The target is a bacterial SMI1/KNR4 family protein.

Target sequence: MKANLRKLVEIGSHHLGPDGARFPEDIVHMAGALHKELEELLALKNGFFVFESALHIFPLGPASEGYDLGPWNSNDLWRAEYGDMAVGSLFFAEDIFGEQFCLREGRVWRFDPETGEYERVATNLEGWARRILQNYEEETGYPLAHAWQETHGRLPLRERLLPKMPFVLGGEYNVENLYAQDAVKGMKSRAYLARQIRDLPDGAQIQFEITDD

Starting minibinder sequence: MSEEDRAALKQFLKSILAVNEEPQVQLYVREFEDGSLVLIIIDIDDGPSFMINIDPDSDVKVDIEDDGDYENFTIEVDGEEYSLRLPKKRSQ

Folding the sequences together gives this model.
């Protein structure tokens, strides 16, 4: 019945969080209709990486490395920087670029950190896992994750690959346009970008005061 | 970032604004509570655009090179280099 989720768990790294971690009530509420499916996934393996770090499933509870699901979805790290764009979503996984997978409106969506926009991915976690497994190179960015790590060494587990020239602004998907950045800092800076793009009319000049201190 | 680097960065950004009379680029700077900065430079005419993250302990180097009718603006953050080429102010 849930063969694709079990396959994803099987090929993943060892678990990142403690066995038997319990979902806090606020996380259950944010996860909505799909909360039991996420609970089942993390009960099989509480957080893990797949495809040479290209896919990251956030753990519940203190992670040995990386970020935890709870803090990741709090207003204390990066979520508040997106304002209303992140409301109504529980972010449970990410690709190599830090594009988020989330539970929203009873479905699984992809969240583009550069724009704050959503793309529907699947009706449930089994469908999401199927899509990942069928096309993991495109869905996770594995080819660039692999190529970058071949020349720069292992990507630290709290970091993602960010574009020097943002993809939404025409940046290329290649190793030369990528650098490693802390995942929280990466989301915060792209939240600022998303707000500037969304709110700025074409041709408008933003006045910025630079103080002499 | 050292006080010297911060001062050089401020002068660098002011120099960009000084040649940006009819805007060639849009420049956004945000400082976060931990002292980190994000610098966003958006080229209006589909030239290169950048998002540059600067940590409080980052090594920042800036340079402005006169290149005839243009100025070349270069910023290096922790070994990563970003370059702009902007026309000098219009003389008409």
């Amino acid at each position: 019945m849930k063969a694709n989720l079990r396959k994803l768990v099987e090929i993943g790294s060892h678990h990142l969080g403690p066995d038997g971690a319990r979902f806090p009530e606020d996380i259950v509420h944010m996860a909505g209709a799909l909360h039991k499916e996420l609970e089942e996934l993390l009960a099989l393996k509480n957080g893990f990486f797949v495809f040479e770090s290209a896919l990251h499933i956030f753990p519940l509870g203190p992670a040995s490395e990386g970020y935890d699901l709870g803090p990741w979805n709090s207003n204390d790290l990066w979520r508040a920087e997106y304002g209303d764009m992140a409301v109504g979503s529980l972010f449970f996984a990410e690709d190599i670029f830090g594009e988020q997978f989330c539970l929203r409106e009873g479905r699984v969506w992809r969240f583009d950190p550069e724009t704050g926009e959503y793309e529907r991915v699947a009706t449930n976690l089994e469908g999401w896992a199927r899509r990942i497994l069928q096309n993991y190179e495109e869905e996770t960015g594995y080819p660039l994750a692999h190529a970058w790590q071949e020349t720069h060494g292992r990507l630290p587990l709290r970091e993602r690959l960010l574009p020097k020239m943002p993809f939404v602004l025409g940046g290329e998907y290649n190793v030369e346009n990528l650098y490693a950045q802390d995942a929280v800092k990466g989301m915060k800076s792209r939240a600022y970008l998303a707000r500037q793009i969304r709110d700025l009319p074409d041709g408008a000049q933003i006045q910025f005061e630079i103080t002499d201190d | 970032m050292s006080e010297e680097d911060r001062a050089a960065l401020k002068q660098f950004l002011k120099s960009i604004l000084a040649v940006n009379e009819e805007p060639q680029v849009q420049l956004y700077v945000r400082e976060f509570e931990d002292g980190s900065l994000v610098l966003i430079i958006i080229d209006i005419d589909d030239g290169p655009s950048f998002m540059i993250n600067i940590d409080p302990d980052s090594d920042v180097k800036v340079d402005i090179e006169d290149d005839g009718d243009y100025e070349n603006f270069t910023i290096e953050v922790d070994g990563e280099e970003y370059s702009l080429r902007l026309p000098k102010k219009r003389s008409q």

All structures and effects on binding described here are computed, not measured.

The first round makes the binder mutation M51→Q. This strand residue packs against target P166, S189, R190 and L193, and forms a backbone hydrogen bond with K164. The mutation is predicted to weaken binding greatly, so the starting design remains the current lead. No reliable pose emerges, probably because a polar amide is a poor match for the proline and leucine surfaces here.

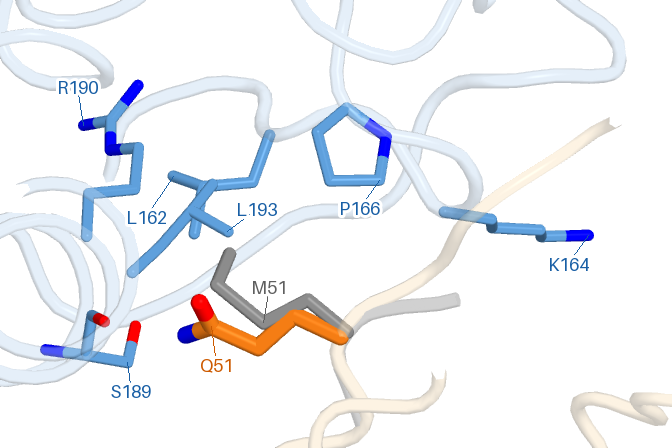
M51→Q overlaid on the earlier pose near target P166, S189, R190 and L193, with the old side chain gray, the new one orange and target residues blue. Here and below, any dashes link polar atoms that lie close in one sampled model; the text goes by what most predictions agree on, which may be fewer bonds.

Next comes L13→F/Q26→A. Binder L13, in the first helix, grazes target I210, while Q26, in the first strand, lightly contacts target L200, G203 and A204. By the model, the variant is less likely to bind, and it is dropped. Its placement is uncertain, and such faint original contacts do not explain the loss.

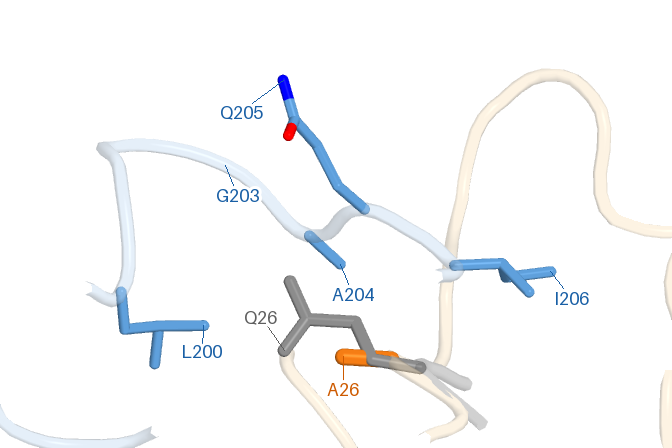
Q26→A beside target L200, G203 and A204.

Round three introduces R30→K/F50→Y. Binder R30 packs on target Y192 and forms a salt bridge with target E81, but also lies near the positively charged R195. Binder F50 skims target K164 and P166. The pair is predicted to strengthen binding and becomes the current lead. K30 keeps the Y192 contact, losing both the salt bridge and the close approach to R195. Y50 now also brushes target M165, and binder V29 gains a backbone hydrogen bond to Y192. Reduced charge repulsion may contribute, although neither mutation is tested alone.

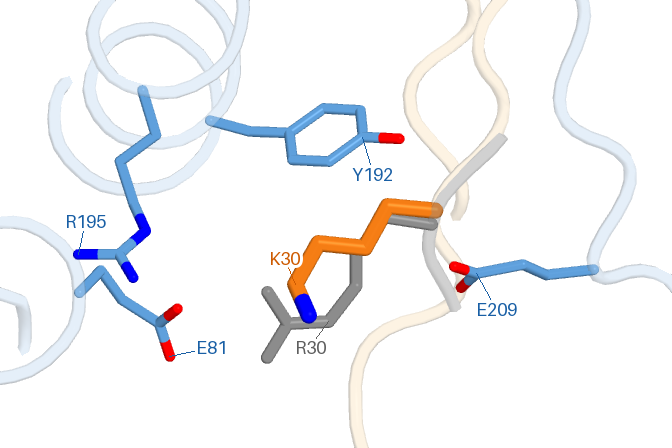
R30→K with target E81, Y192 and R195.

F32→W enlarges a first-strand aromatic residue that rests against target K188. The model makes binding more likely, and the mutation is carried forward. W32 packs against target E81, K188 and S189 and hydrogen-bonds to that glutamate. Elsewhere, binder P48 and Y50 settle against target M165, while binder K10 loses its hydrogen bond to the backbone of target T211. The indole plausibly suits this polar patch because it offers both a broader face and an NH donor, which phenylalanine lacks.

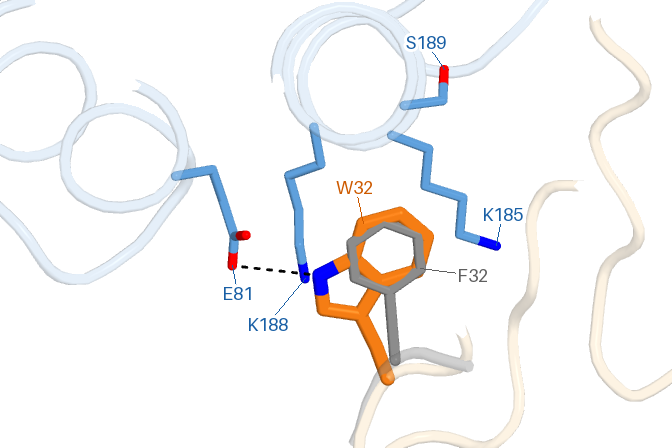
F32→W with target E81, K188 and S189.

In P23→D/L27→M/K30→L, the replaced binder residues are a loop proline grazing target Q205, a leucine grazing F208 and the lysine lying on Y192. Predicted binding weakens sharply, and the current lead stands. The model finds no dependable arrangement of the complex, leaving the three effects unresolved.

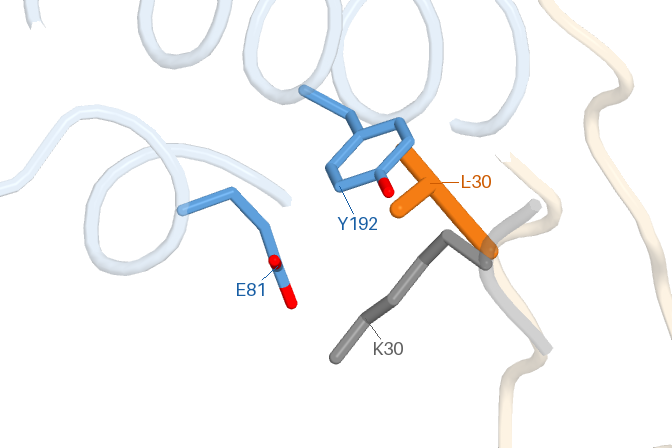
K30→L overlaid on the earlier pose near target E81 and Y192.

D55→E lengthens an acidic loop residue that packs against target K185 and forms a salt bridge with it. This is predicted to weaken binding, so aspartate stays. E55 makes only glancing contact with target Q181 and K185, and the salt bridge is gone. Since the charge is unchanged, the extra methylene probably carries the carboxylate out of position.

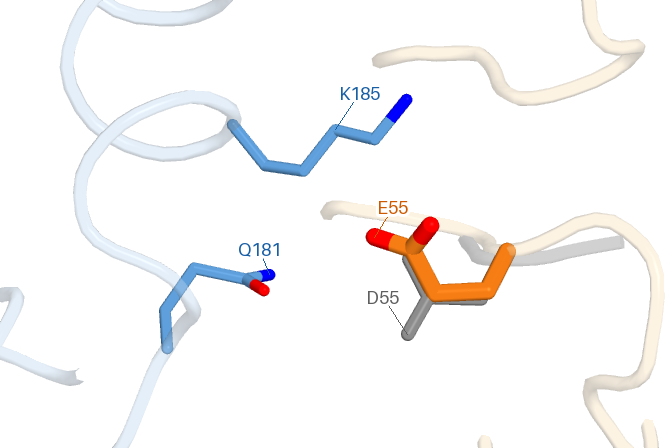
D55→E with target Q181 and K185.

The seventh round combines K14→R/K30→M/N53→E. Binder K14 lightly touches target I210, K30 rests on Y192, and N53 hydrogen-bonds to Y179 and S189 while packing on Q181. The variant is much less likely to bind, by the model, and is set aside. The binder adopts a different pose, with M30 against target L200 and A204 and neither R14 nor E53 in stable contact. Losing the asparagine's hydrogen bonds may matter, but the other mutations could also drive the shift.

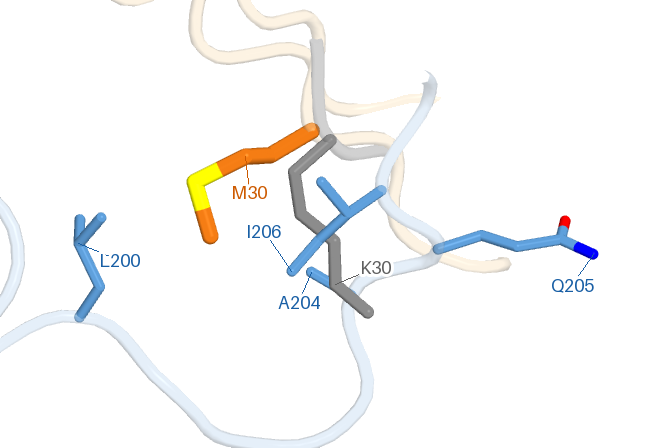
K30→M near target L200, A204 and I206, with the old binder overlaid on the new pose.

Y28→F/P48→L/S49→V alters a binder tyrosine lying against target Y192 and Q196, and two loop residues that contact M165 and L169, respectively. A large weakening of binding is predicted, and none is kept. The complex has no trustworthy pose. Removing the tyrosine hydroxyl or reshaping the loop could each be responsible.

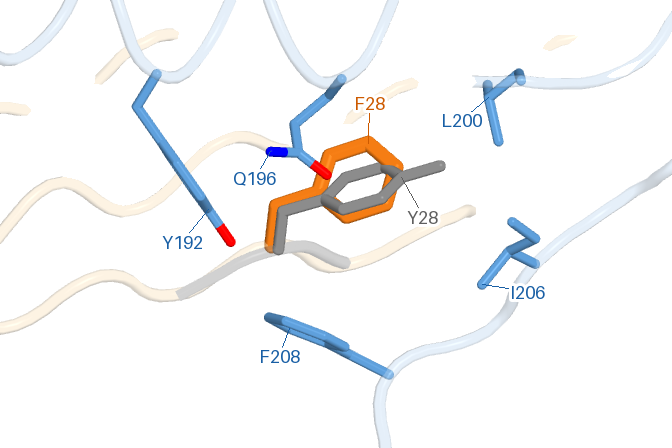
Y28→F overlaid on the earlier pose near target Y192, Q196 and I206.

The following round tests L13→K/Q26→M/K30→D. In the current lead, L13 packs on target I210, Q26 skirts target L200 and A204 through I206, and K30 lies on target Y192. The model rates this variant far less likely to bind, and the lead is unchanged. No pose is well defined. Possible causes include a charge against the nonpolar I210 and an aspartate near target E81.

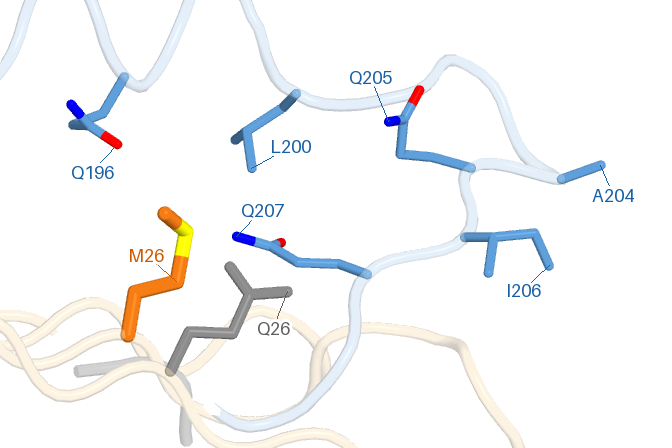
Q26→M with target L200, A204, Q205 and I206.

Round ten makes P23→G/V29→M/M51→L. Binder P23 grazes target Q205, V29 makes a backbone hydrogen bond to Y192, and M51 fills the site lined by P166, S189, R190 and L193. Together the mutations are predicted to strengthen binding, giving a new current lead. G23 has no persistent contact, and L51 reproduces the methionine's interactions, including the backbone bond to target K164. M29 keeps its hydrogen bond and also packs on target F208. That added hydrophobic contact is a plausible benefit, though it is not isolated.

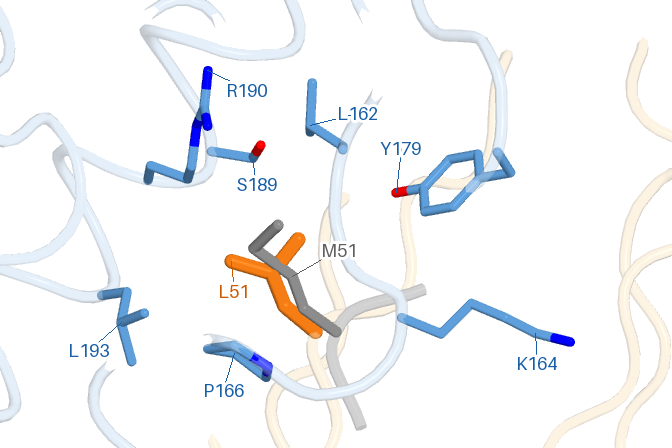
M51→L with target K164, P166, S189, R190 and L193.

L27→V/L51→M shortens a binder leucine that now packs on target F208 and returns methionine to the site by P166 and L193. Binding becomes less likely in the model, so both leucines remain. V27 contacts target I206 instead of F208, while M51 keeps the same partners as leucine. Lost F208 packing may be the cost, although a preference for leucine at 51 cannot be excluded.

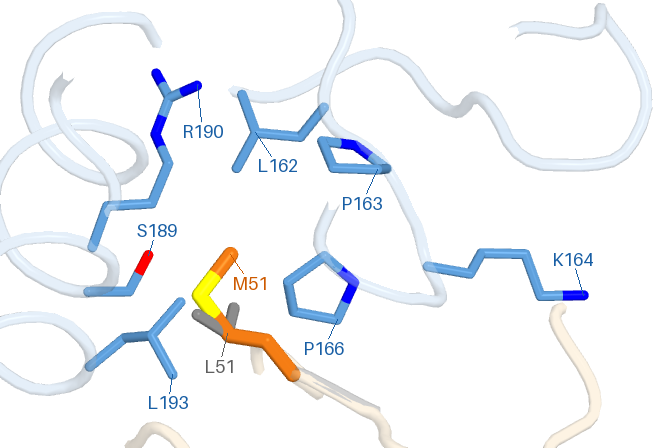
L51→M with target K164, P166, R190 and L193.

Y82→F removes the hydroxyl from a binder ring that lies against target K164. The prediction is weaker binding, and tyrosine is retained. F82 still packs on K164, and binder K10 even regains its hydrogen bond to the backbone of target T211, so the contacts do not account for the result.

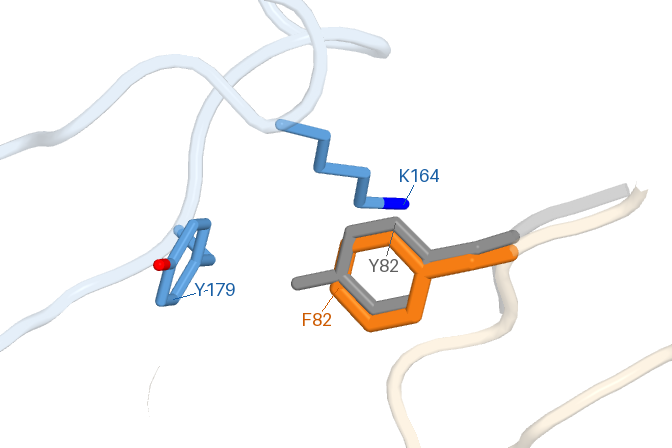
Y82→F with target K164 and Y179.

Y50→Q/L51→W changes adjacent binder residues, one packing on target M165 and the other against P166, S189, R190 and L193. The pair is predicted to weaken binding severely and is discarded. The binder cannot be placed with certainty. Tryptophan may be too bulky for a site that accepts leucine and methionine, and glutamine may cover M165 less well than a ring.

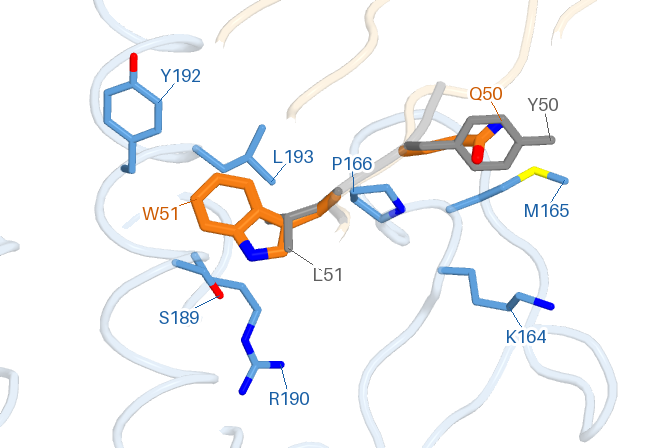
Y50→Q/L51→W overlaid on the earlier pose near target M165, P166 and L193.

I54→V trims a binder strand residue with no lasting target contact. Predicted binding is essentially unchanged, and the current lead is kept. V54 likewise makes no stable contact, which probably explains the tolerance. Binder K10 gains the backbone bond to target T211 and Y28 reaches target L200, without evident benefit.

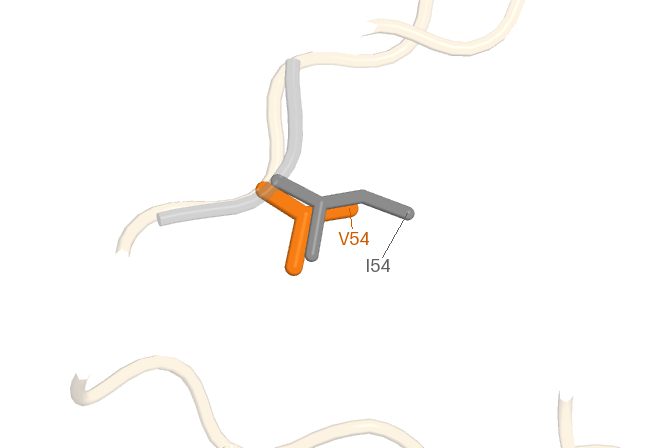
I54→V, with no target residue near enough to be drawn.

The next round applies Y28→L/I40→W. Binder Y28 lies against target Y192, Q196 and I206, and I40 against Y192 and L193. By the model, binding is far less likely, and the mutations are not adopted. L28 keeps the tyrosine's partners, but W40 contacts target L169, L193 and Q196 and no longer Y192. Binder M29 loses its backbone bond to Y192, although Q26 and Y50 gain packing. The bulky indole may disturb the fit around Y192, and the loss of the ring at 28 may add to this.

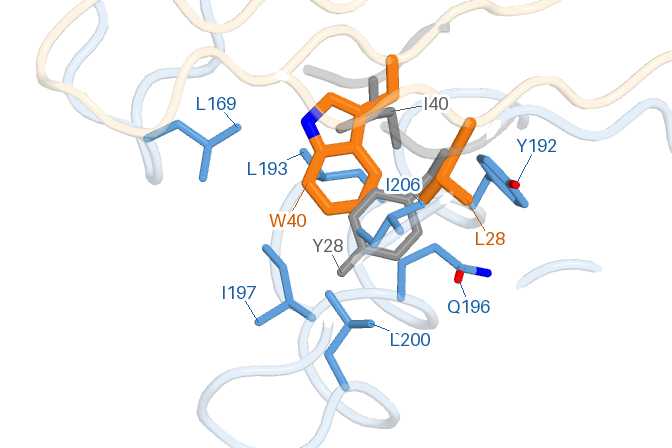
Y28→L/I40→W with target L169, Y192, L193 and Q196.

L51→E puts an acid in place of the binder leucine that meets target P166, S189, R190 and L193. It is predicted to weaken binding greatly and is rejected. No credible pose remains. As with glutamine, burying a polar group here appears costly, and the nearby target R190 and K164 do not seem to compensate.

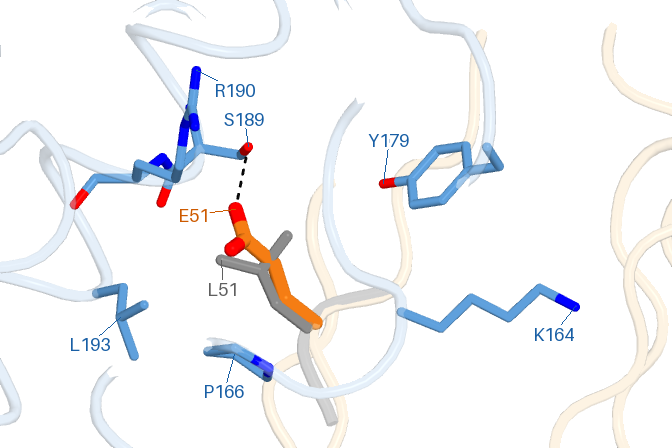
L51→E overlaid on the earlier pose near target K164, P166, R190 and L193.

The best design is therefore the lead from round ten, carrying P23→G/V29→M/R30→K/F32→W/F50→Y/M51→L. Its interface is modelled with confidence, and it is predicted to be far more likely to bind than the starting design.

Final sequence: MSEEDRAALKQFLKSILAVNEEGQVQLYMKEWEDGSLVLIIIDIDDGPSYLINIDPDSDVKVDIEDDGDYENFTIEVDGEEYSLRLPKKRSQ

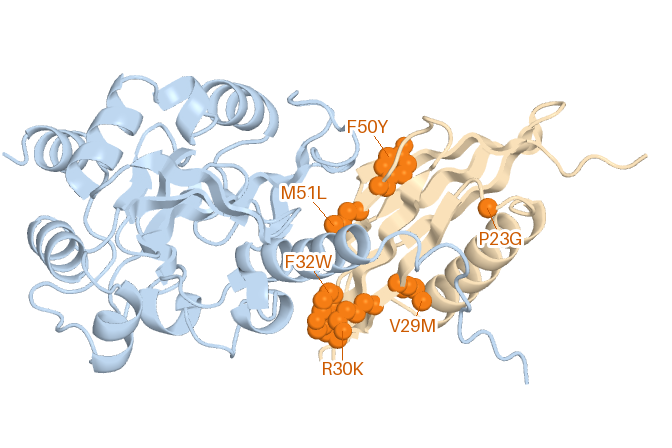
The final complex, with the target pale blue, the binder pale orange and side chains that differ from the start as orange spheres.

The predictions favor a hydrophobic center on the binder's strands. Position 51 suits leucine or methionine against target P166 and L193, with its backbone bonded to K164. Binder Y28, K30, V38 and I40 surround target Y192, while L13, L17, L27 and M29 cover target F208, and Y50 rests on target M165. Support for most of these comes from contacts and combined mutations, so their individual importance is less certain.

Around this center, the model favors polar groups of the right reach: tryptophan at 32 to hydrogen-bond with target E81, aspartate at 55 to pair with K185, and tyrosine at 82 against K164. Asparagine at 53, bonded to target Y179 and S189, also appears worth preserving. The clearest things to avoid are glutamine or glutamate at 51, a longer acid at 55 and loss of the hydroxyl at 82. Tryptophan at 40 or 51 and leucine, methionine or aspartate at 30 are also suspect, though each is seen only alongside other mutations.